The target is a DUF433 domain-containing protein from Cyanobacteriota.

Target sequence: MTLASNEQTAIIRTERGLTIAGTRITLYDVMDYVTAQYPPKFIQGLFDLTEEQINTALAYIEAHRADVEAEYQQVLKEAEELRQYYEEQNRERVARIAAQPPKPGSEAAWEKLRVAKAKRESKV

Starting minibinder sequence: PRARILEDGELLLELDNDDLSSIEDFIDFGFRYAIESLSRNPNLILTVIVEDDDGNEEIFTLRLVDGEIVVRVRRRLN

Backbone model:
Amino acid sequence: MTLASNEQTAIIRTERGLTIAGTRITLYDVMDYVTAQYPPKFIQGLFDLTEEQINTALAYIEAHRADVEAEYQQVLKEAEELRQYYEEQNRERVARIAAQPPKPGSEAAWEKLRVAKAKRESKV
Amino acid sequence: PRARILEDGELLLELDNDDLSSIEDFIDFGFRYAIESLSRNPNLILTVIVEDDDGNEEIFTLRLVDGEIVVRVRRRLN
Repeated sequence: MTLASNEQTAIIRTERGLTIAGTRITLYDVMDYVTAQYPPKFIQGLFDLTEEQINTALAYIEAHRADVEAEYQQVLKEAEELRQYYEEQNRERVARIAAQPPKPGSEAAWEKLRVAKAKRESKV
Repeated sequence: PRARILEDGELLLELDNDDLSSIEDFIDFGFRYAIESLSRNPNLILTVIVEDDDGNEEIFTLRLVDGEIVVRVRRRLN
């Protein structure tokens, strides 16, 4: 493994706002999961970040929480129509699925899941 | 199209066109499993990743927050 990443892991300001250096990931992207109380290790994996990158991002957020939160709220406001659309769509999807039986033709997928679950349990 | 289902970030299952045929079918299956799993283990975090034929992904994460299933969506374009 090369350590050429000795470039400082930093939070920089780009046209998209506060951004993790060397990535296209903004702190507002991270805030979507911070505000939903996702664990740091989960967020790291979701965005394919190094441990240093996620730790730097979270430390920056906590050290500048008021400013980051204000910018995050502005980002949410500017994307409010689209965000609300997807949130409502997914809420409706959850409700529909909870109220209906599995679709016909999904039997192969459910069998594959059953086998995968059984295999995981046998590793105990 | 294809899909991956993760539990707490760990890959559980991969699906392809031998298993399901449309993007909506992949999403429906993944959401159904997530809803059922959360009813039995409310602390899980379920991830459903659906990839179209162009390599574009939609990443759904589902968890219970204060008794409600909260969904987050991230899109990753190819």

All structures and effects on binding described here are computed predictions, not laboratory measurements.

Trial 1 makes the edit Ile45Leu in the binder's third strand, where isoleucine rests against target Tyr38, Pro39 and Phe42. Computed binding goes up, and the edit enters the parent sequence, the best design so far and the basis for the next trial. Leucine keeps only the contact with Tyr38, while elsewhere binder Val73 gains one with target Tyr86. The two side chains are isomers, so the gain may come from shape: moving the branch away from the backbone could let the binder settle differently.

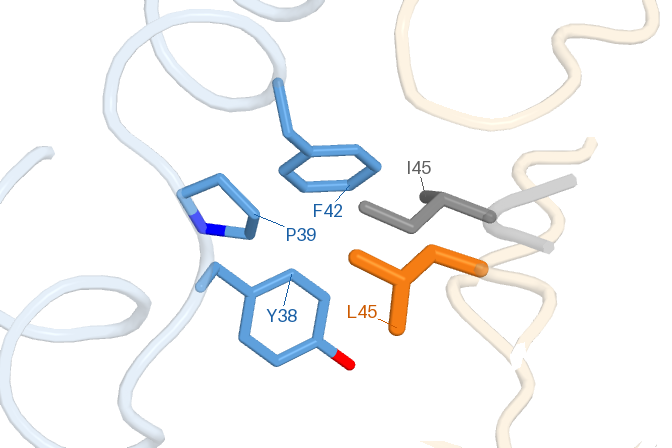
Ile45Leu beside target Tyr38, Pro39 and Phe42, with the old side chain in gray, the new one in orange and target residues in blue. Dashes in these pictures mark polar contacts in a single prediction; the discussion ignores those that don't recur across predictions.

Trial 2 tests Ile59Met in the fourth strand, at a residue that touches target Leu46. Computed binding holds about level, and the parent sequence keeps isoleucine. Methionine reaches target Phe47 as well as Leu46, but binder Thr61 no longer packs against target Tyr38, so gains and losses may cancel.

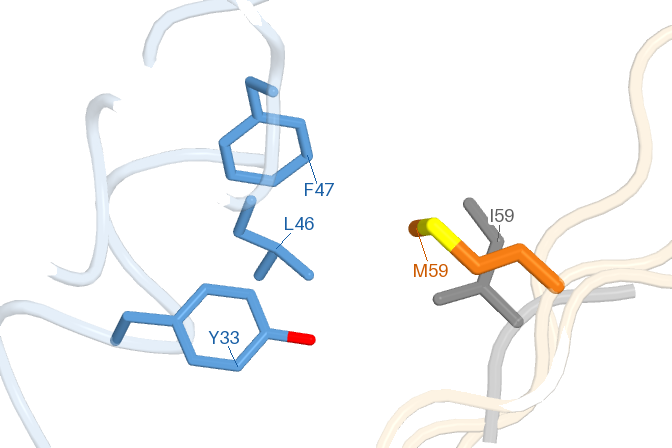
Ile59Met with target Tyr33, Leu46 and Phe47.

In trial 3, Glu7Tyr replaces a first-strand glutamate that forms salt bridges with target Lys117 and Arg120. The calculation has no clear preference, so Glu7 stays. Tyrosine gives up both bridges and lies against Arg120. An aromatic ring can pack well with arginine, which may compensate for the lost charge pairing.

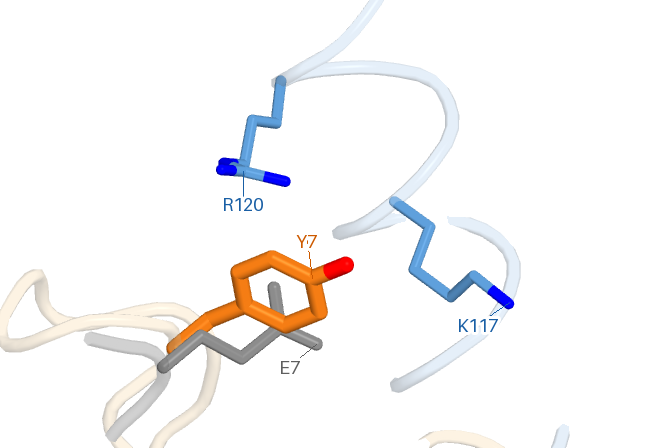
Glu7Tyr with target Lys117 and Arg120.

Trial 4, Leu45Phe, puts a ring in place of the leucine next to target Tyr38. Computed binding is essentially unchanged, and leucine is retained. Phenylalanine spans target Tyr38, Pro39 and Phe42, but contacts elsewhere drop away, including that of binder Val73 with target Tyr86. The site appears to accept a larger hydrophobic group without rewarding it.

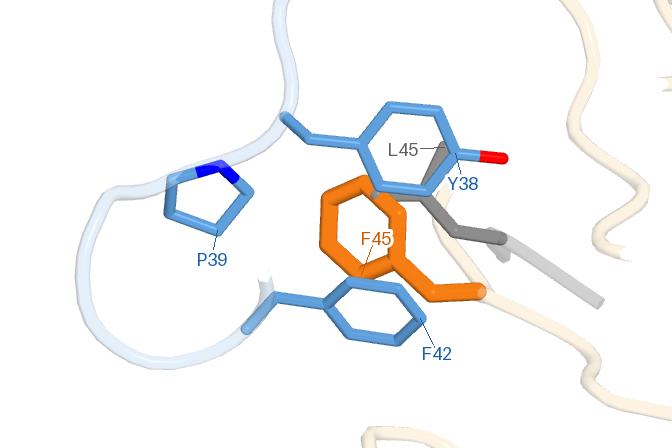
Leu45Phe with target Tyr38, Pro39 and Phe42.

Trial 5 introduces Arg72Met in the fifth strand, where arginine only grazes target Asp32 and Tyr72. The calculation favors the edit, and it joins Leu45 in the parent sequence. Methionine settles against target Asp32, Tyr33 and Ala36. Although the aspartate might seem to call for a positive partner, the neighboring ring and methyl group probably make this a better place for a flexible nonpolar chain.

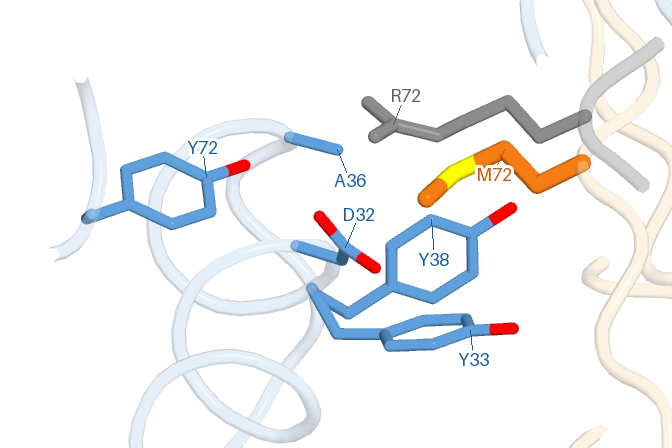
Arg72Met with target Asp32, Tyr33, Ala36, Tyr38 and Tyr72.

Trial 6, Met72Glu, replaces that methionine where it meets target Asp32, Tyr33 and Ala36. Computed binding goes down, so Met72 remains. Glutamate finds no stable partner, and binder Thr61 loses its hydrogen bond to target Tyr38. Repulsion from Asp32 and the cost of taking a charged group out of water are both plausible causes.

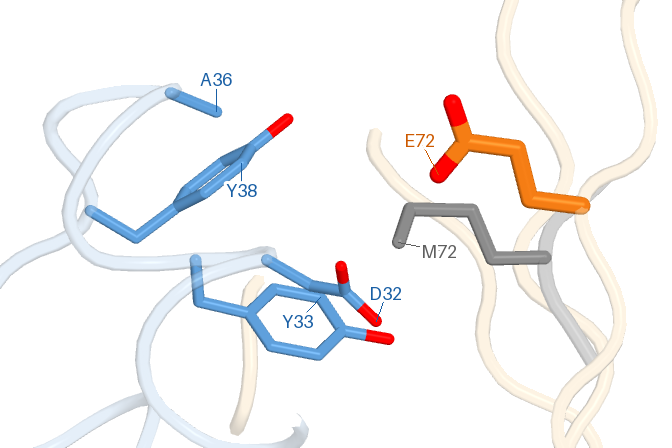
Met72Glu with target Asp32, Tyr33, Ala36 and Tyr38.

Trial 7 moves to the binder's helix with Glu24Gln, at a residue that makes salt bridges to target Arg93 and Arg96. Computed binding scarcely moves, and the edit is not kept. Glutamine forms a hydrogen bond with Arg93, suggesting that a neutral polar contact can serve about as well as a charge here.

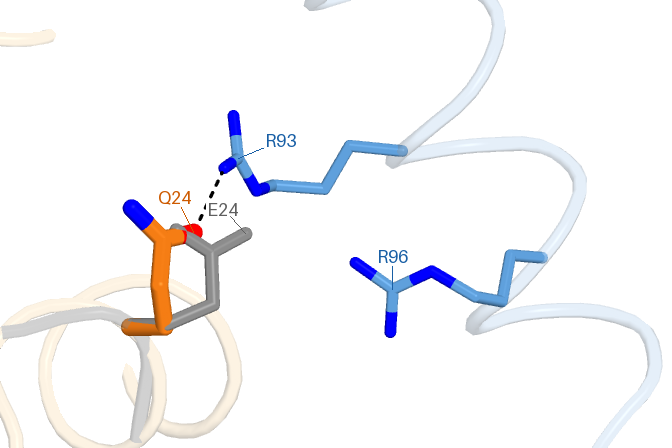
Glu24Gln with target Arg93 and Arg96.

Trial 8 tests Glu36Met, farther along the helix, where glutamate makes only glancing contact with target Trp110. The edit is strongly disfavored by the calculation and is dropped. Methionine does pack against Trp110, so the local contacts do not explain the result. Interactions are lost elsewhere, including those of binder Glu24 with target Arg96 and binder Thr61 with target Tyr38, which may reflect a wider shift in the fit.

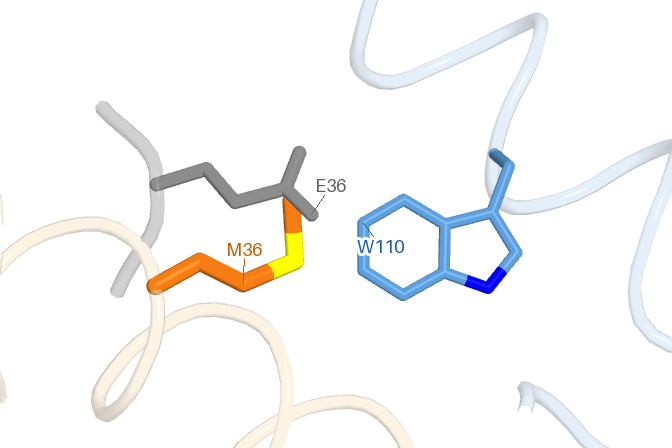
Glu36Met with target Trp110.

Trial 9 combines Arg63Val in the fourth strand with Arg74Val in the fifth. Arg63 donates a hydrogen bond to the backbone of target Ala36 and leans on Tyr38, while Arg74 touches target Phe47. Computed binding goes down, and both arginines stay. Neither valine keeps a steady hold on the target, probably because each is too short, though their separate contributions cannot be told apart.

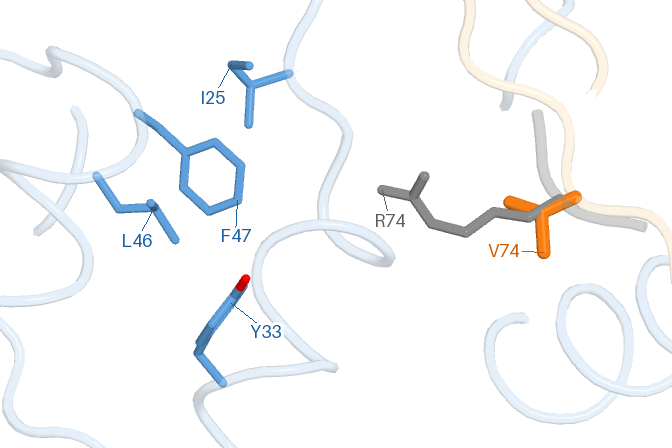
Arg74Val with target Ile25, Tyr33, Leu46 and Phe47.

Trial 10 makes the edit Leu45Thr. In the current parent sequence, this leucine is modelled against target Tyr38, Pro39 and Phe42. The calculation disfavors threonine, and leucine is kept. The new residue still meets Tyr38 and Phe42 but misses Pro39, and binder Thr61 and Arg63 lose hydrogen bonds to the target. Threonine is small, polar and, like isoleucine, branched next to the backbone, any of which may suit this hydrophobic patch poorly.

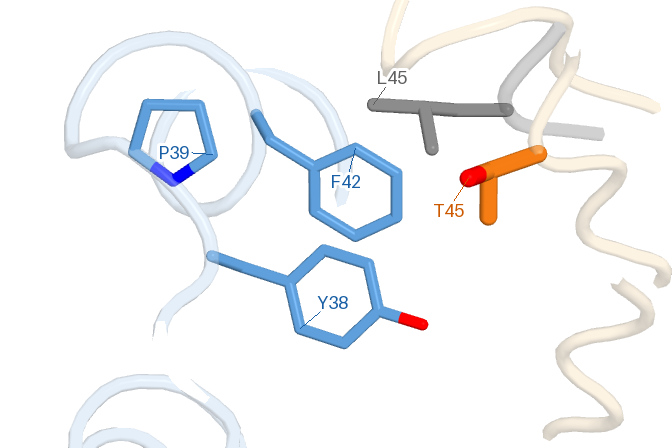
Leu45Thr with target Tyr38, Pro39 and Phe42.

Trial 11 pairs two helix edits, Phe29Tyr and Ile35Leu. Phe29 sits among target Ala109, Trp110 and Leu113, and Ile35 contacts target Val94 and Ile97. Computed binding goes down sharply, and neither edit is adopted. Tyrosine adds a hydrogen bond to the Ala109 backbone but leaves Leu113, while leucine trades Val94 for target Ala98. This face of the helix may need a precise fit, although either edit or both could be responsible.

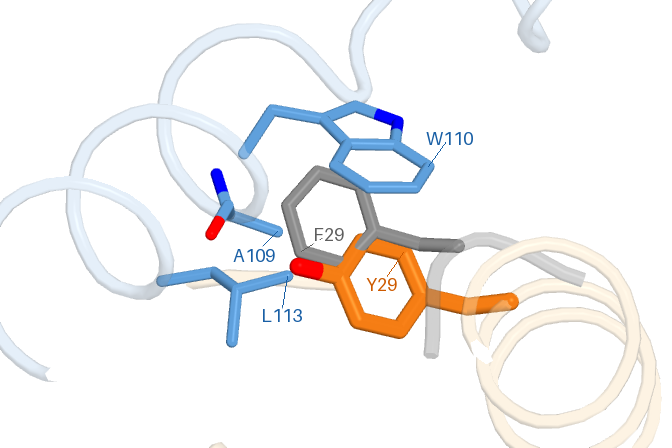
Phe29Tyr with target Ala109, Trp110 and Leu113.

In trial 12, Phe31Arg replaces a ring on the helix that lies across target Arg93, Val94 and Ile97. The calculation heavily disfavors the change, and Phe31 stays. The binder can no longer be placed with confidence, so no new contacts can be assigned. A likely reason is that the edit removes hydrophobic packing while bringing a positive charge close to Arg93.

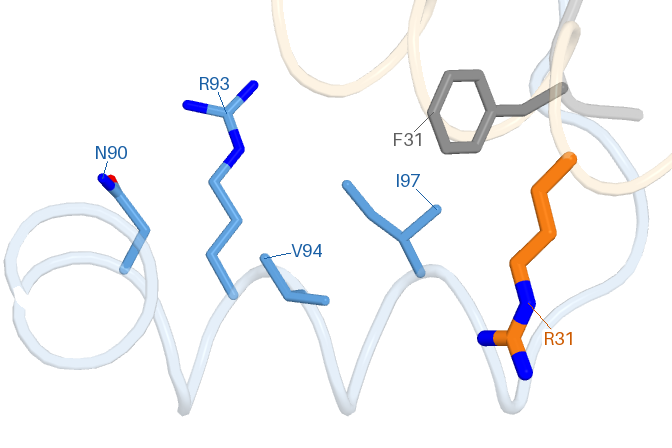
Phe31Arg with target Asn90, Arg93, Val94 and Ile97.

Trial 13, Arg63Tyr, changes only the arginine that reaches the backbone of target Ala36 and rests on Tyr38. Computed binding goes down by a wide margin, leaving the parent sequence as it is. Tyrosine makes no lasting target contact, and nearby binder Thr61 loses its hydrogen bond to Tyr38 and its packing with target Phe42. Like valine, it apparently cannot supply arginine's combination of flexible reach and hydrogen bonding.

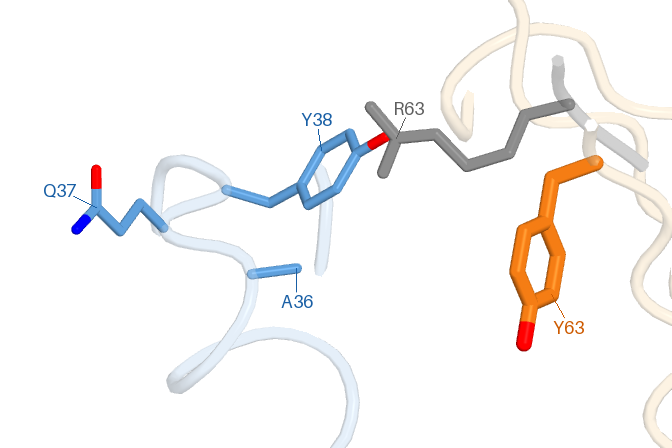
Arg63Tyr with target Ala36, Gln37 and Tyr38.

Trial 14 tests Met72Phe at the methionine lying against target Asp32, Tyr33 and Ala36. Phenylalanine is disfavored by the calculation and is not carried forward. The ring keeps those partners and adds target Tyr38, but the hydrogen bond from binder Thr61 switches from Tyr38 to target Tyr33. Its rigid bulk may disturb the neighboring fit, so touching more of the target need not help.

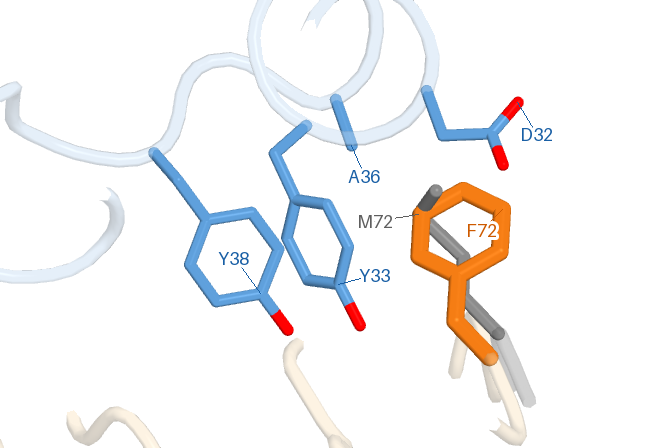
Met72Phe with target Asp32, Tyr33, Ala36 and Tyr38.

Trial 15 combines Thr47Ala in the third strand with Leu77Pro in the C-terminal loop. Thr47 just brushes target Phe42, and Leu77 makes a backbone hydrogen bond to target Arg24. Computed binding goes up, and both edits enter the parent sequence. Alanine lightly touches target Phe42 and Leu46, and proline preserves the bond to Arg24. Elsewhere, binder Leu6 meets target Gly45, binder Ile49 meets target Leu46, and binder Glu10 forms a salt bridge with target Lys41. The smaller alanine may let the sheet approach more closely, and proline may stiffen the tail, but neither edit is tested alone.

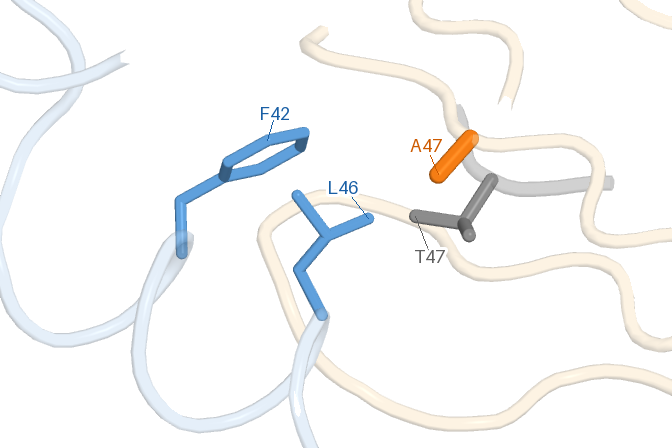
Thr47Ala with target Phe42 and Leu46.

Trial 16 makes Glu10Tyr in the second strand together with Leu45Met. Glu10 packs and pairs its charge with target Lys41, while Leu45 covers target Tyr38, Pro39 and Phe42. Computed binding stays about the same, and neither edit is kept. Tyrosine still touches Lys41, without the salt bridge, and methionine retains leucine's partners. The preserved packing may be enough, though opposing effects of the edits cannot be excluded.

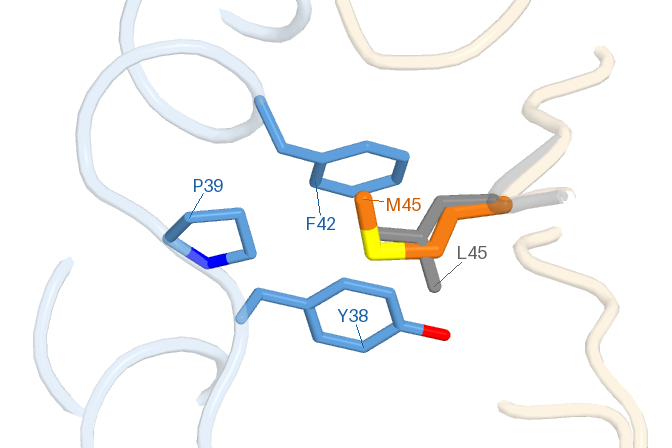
Leu45Met with target Tyr38, Pro39 and Phe42.

Trial 17, Leu6Ala, shortens the first-strand residue that now rests on target Gly45. Computed binding goes down, and Leu6 is retained. Alanine has no consistent contact with the target. Because glycine lacks a side chain, the binder probably has to provide the length needed to reach this part of the target helix.

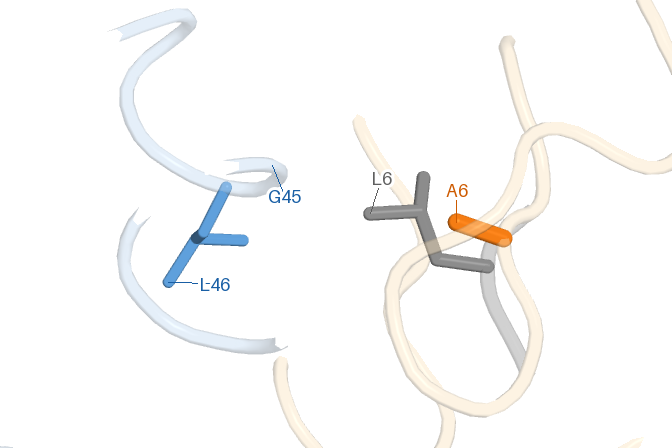
Leu6Ala with target Gly45 and Leu46.

The best design overall comes from trial 15 and carries Ile45Leu, Thr47Ala, Arg72Met and Leu77Pro. The calculation strongly favors it over the starting design, and its interface is predicted with confidence.

Final minibinder sequence: PRARILEDGELLLELDNDDLSSIEDFIDFGFRYAIESLSRNPNLLLAVIVEDDDGNEEIFTLRLVDGEIVVMVRRRPN

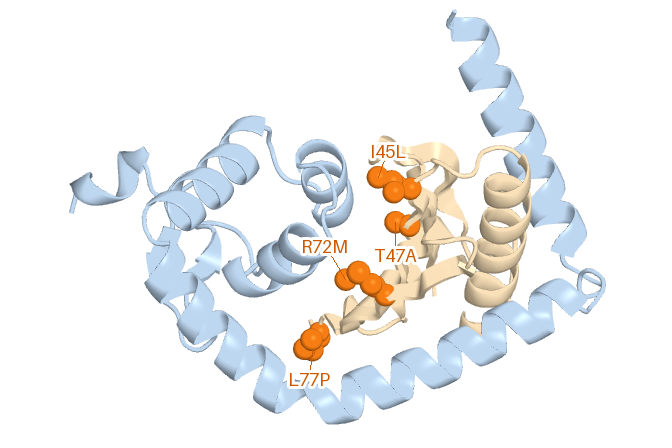
The final complex, with the target in pale blue, the binder in pale orange and side chains that differ from the start as orange spheres.

The predictions favor a binder that covers two regions of this target. In one, target Val94, Ile97, Ala109, Trp110 and Leu113 take hydrophobic and aromatic side chains from binder Phe29, Phe31, Tyr33 and Ile35, with support from Leu12, Leu13 and Leu15. Binder Arg32 adds hydrogen bonds to the target backbone. Acidic residues meet the surrounding target lysines and arginines, although binder positions 7 and 24 can each lose their charge with little predicted effect.

In the other region, around target Tyr33, Tyr38, Phe42 and Leu46, the predictions favor closely fitted side chains on the binder's sheet: leucine or a similar hydrophobic residue without a branch next to the backbone at 45, flexible nonpolar methionine at 72, arginine at 63 and leucine's reach at 6. Alanine at 47 and proline at 77 are favored as a pair. The hydrogen bond from binder Thr61 to target Tyr38 seems worth preserving, since many disfavored designs lose it. On the binder, the predictions argue against charge or a bulky ring at 72, threonine at 45, arginine at 31, tyrosine at 63, methionine at 36, and the combination of Phe29Tyr with Ile35Leu.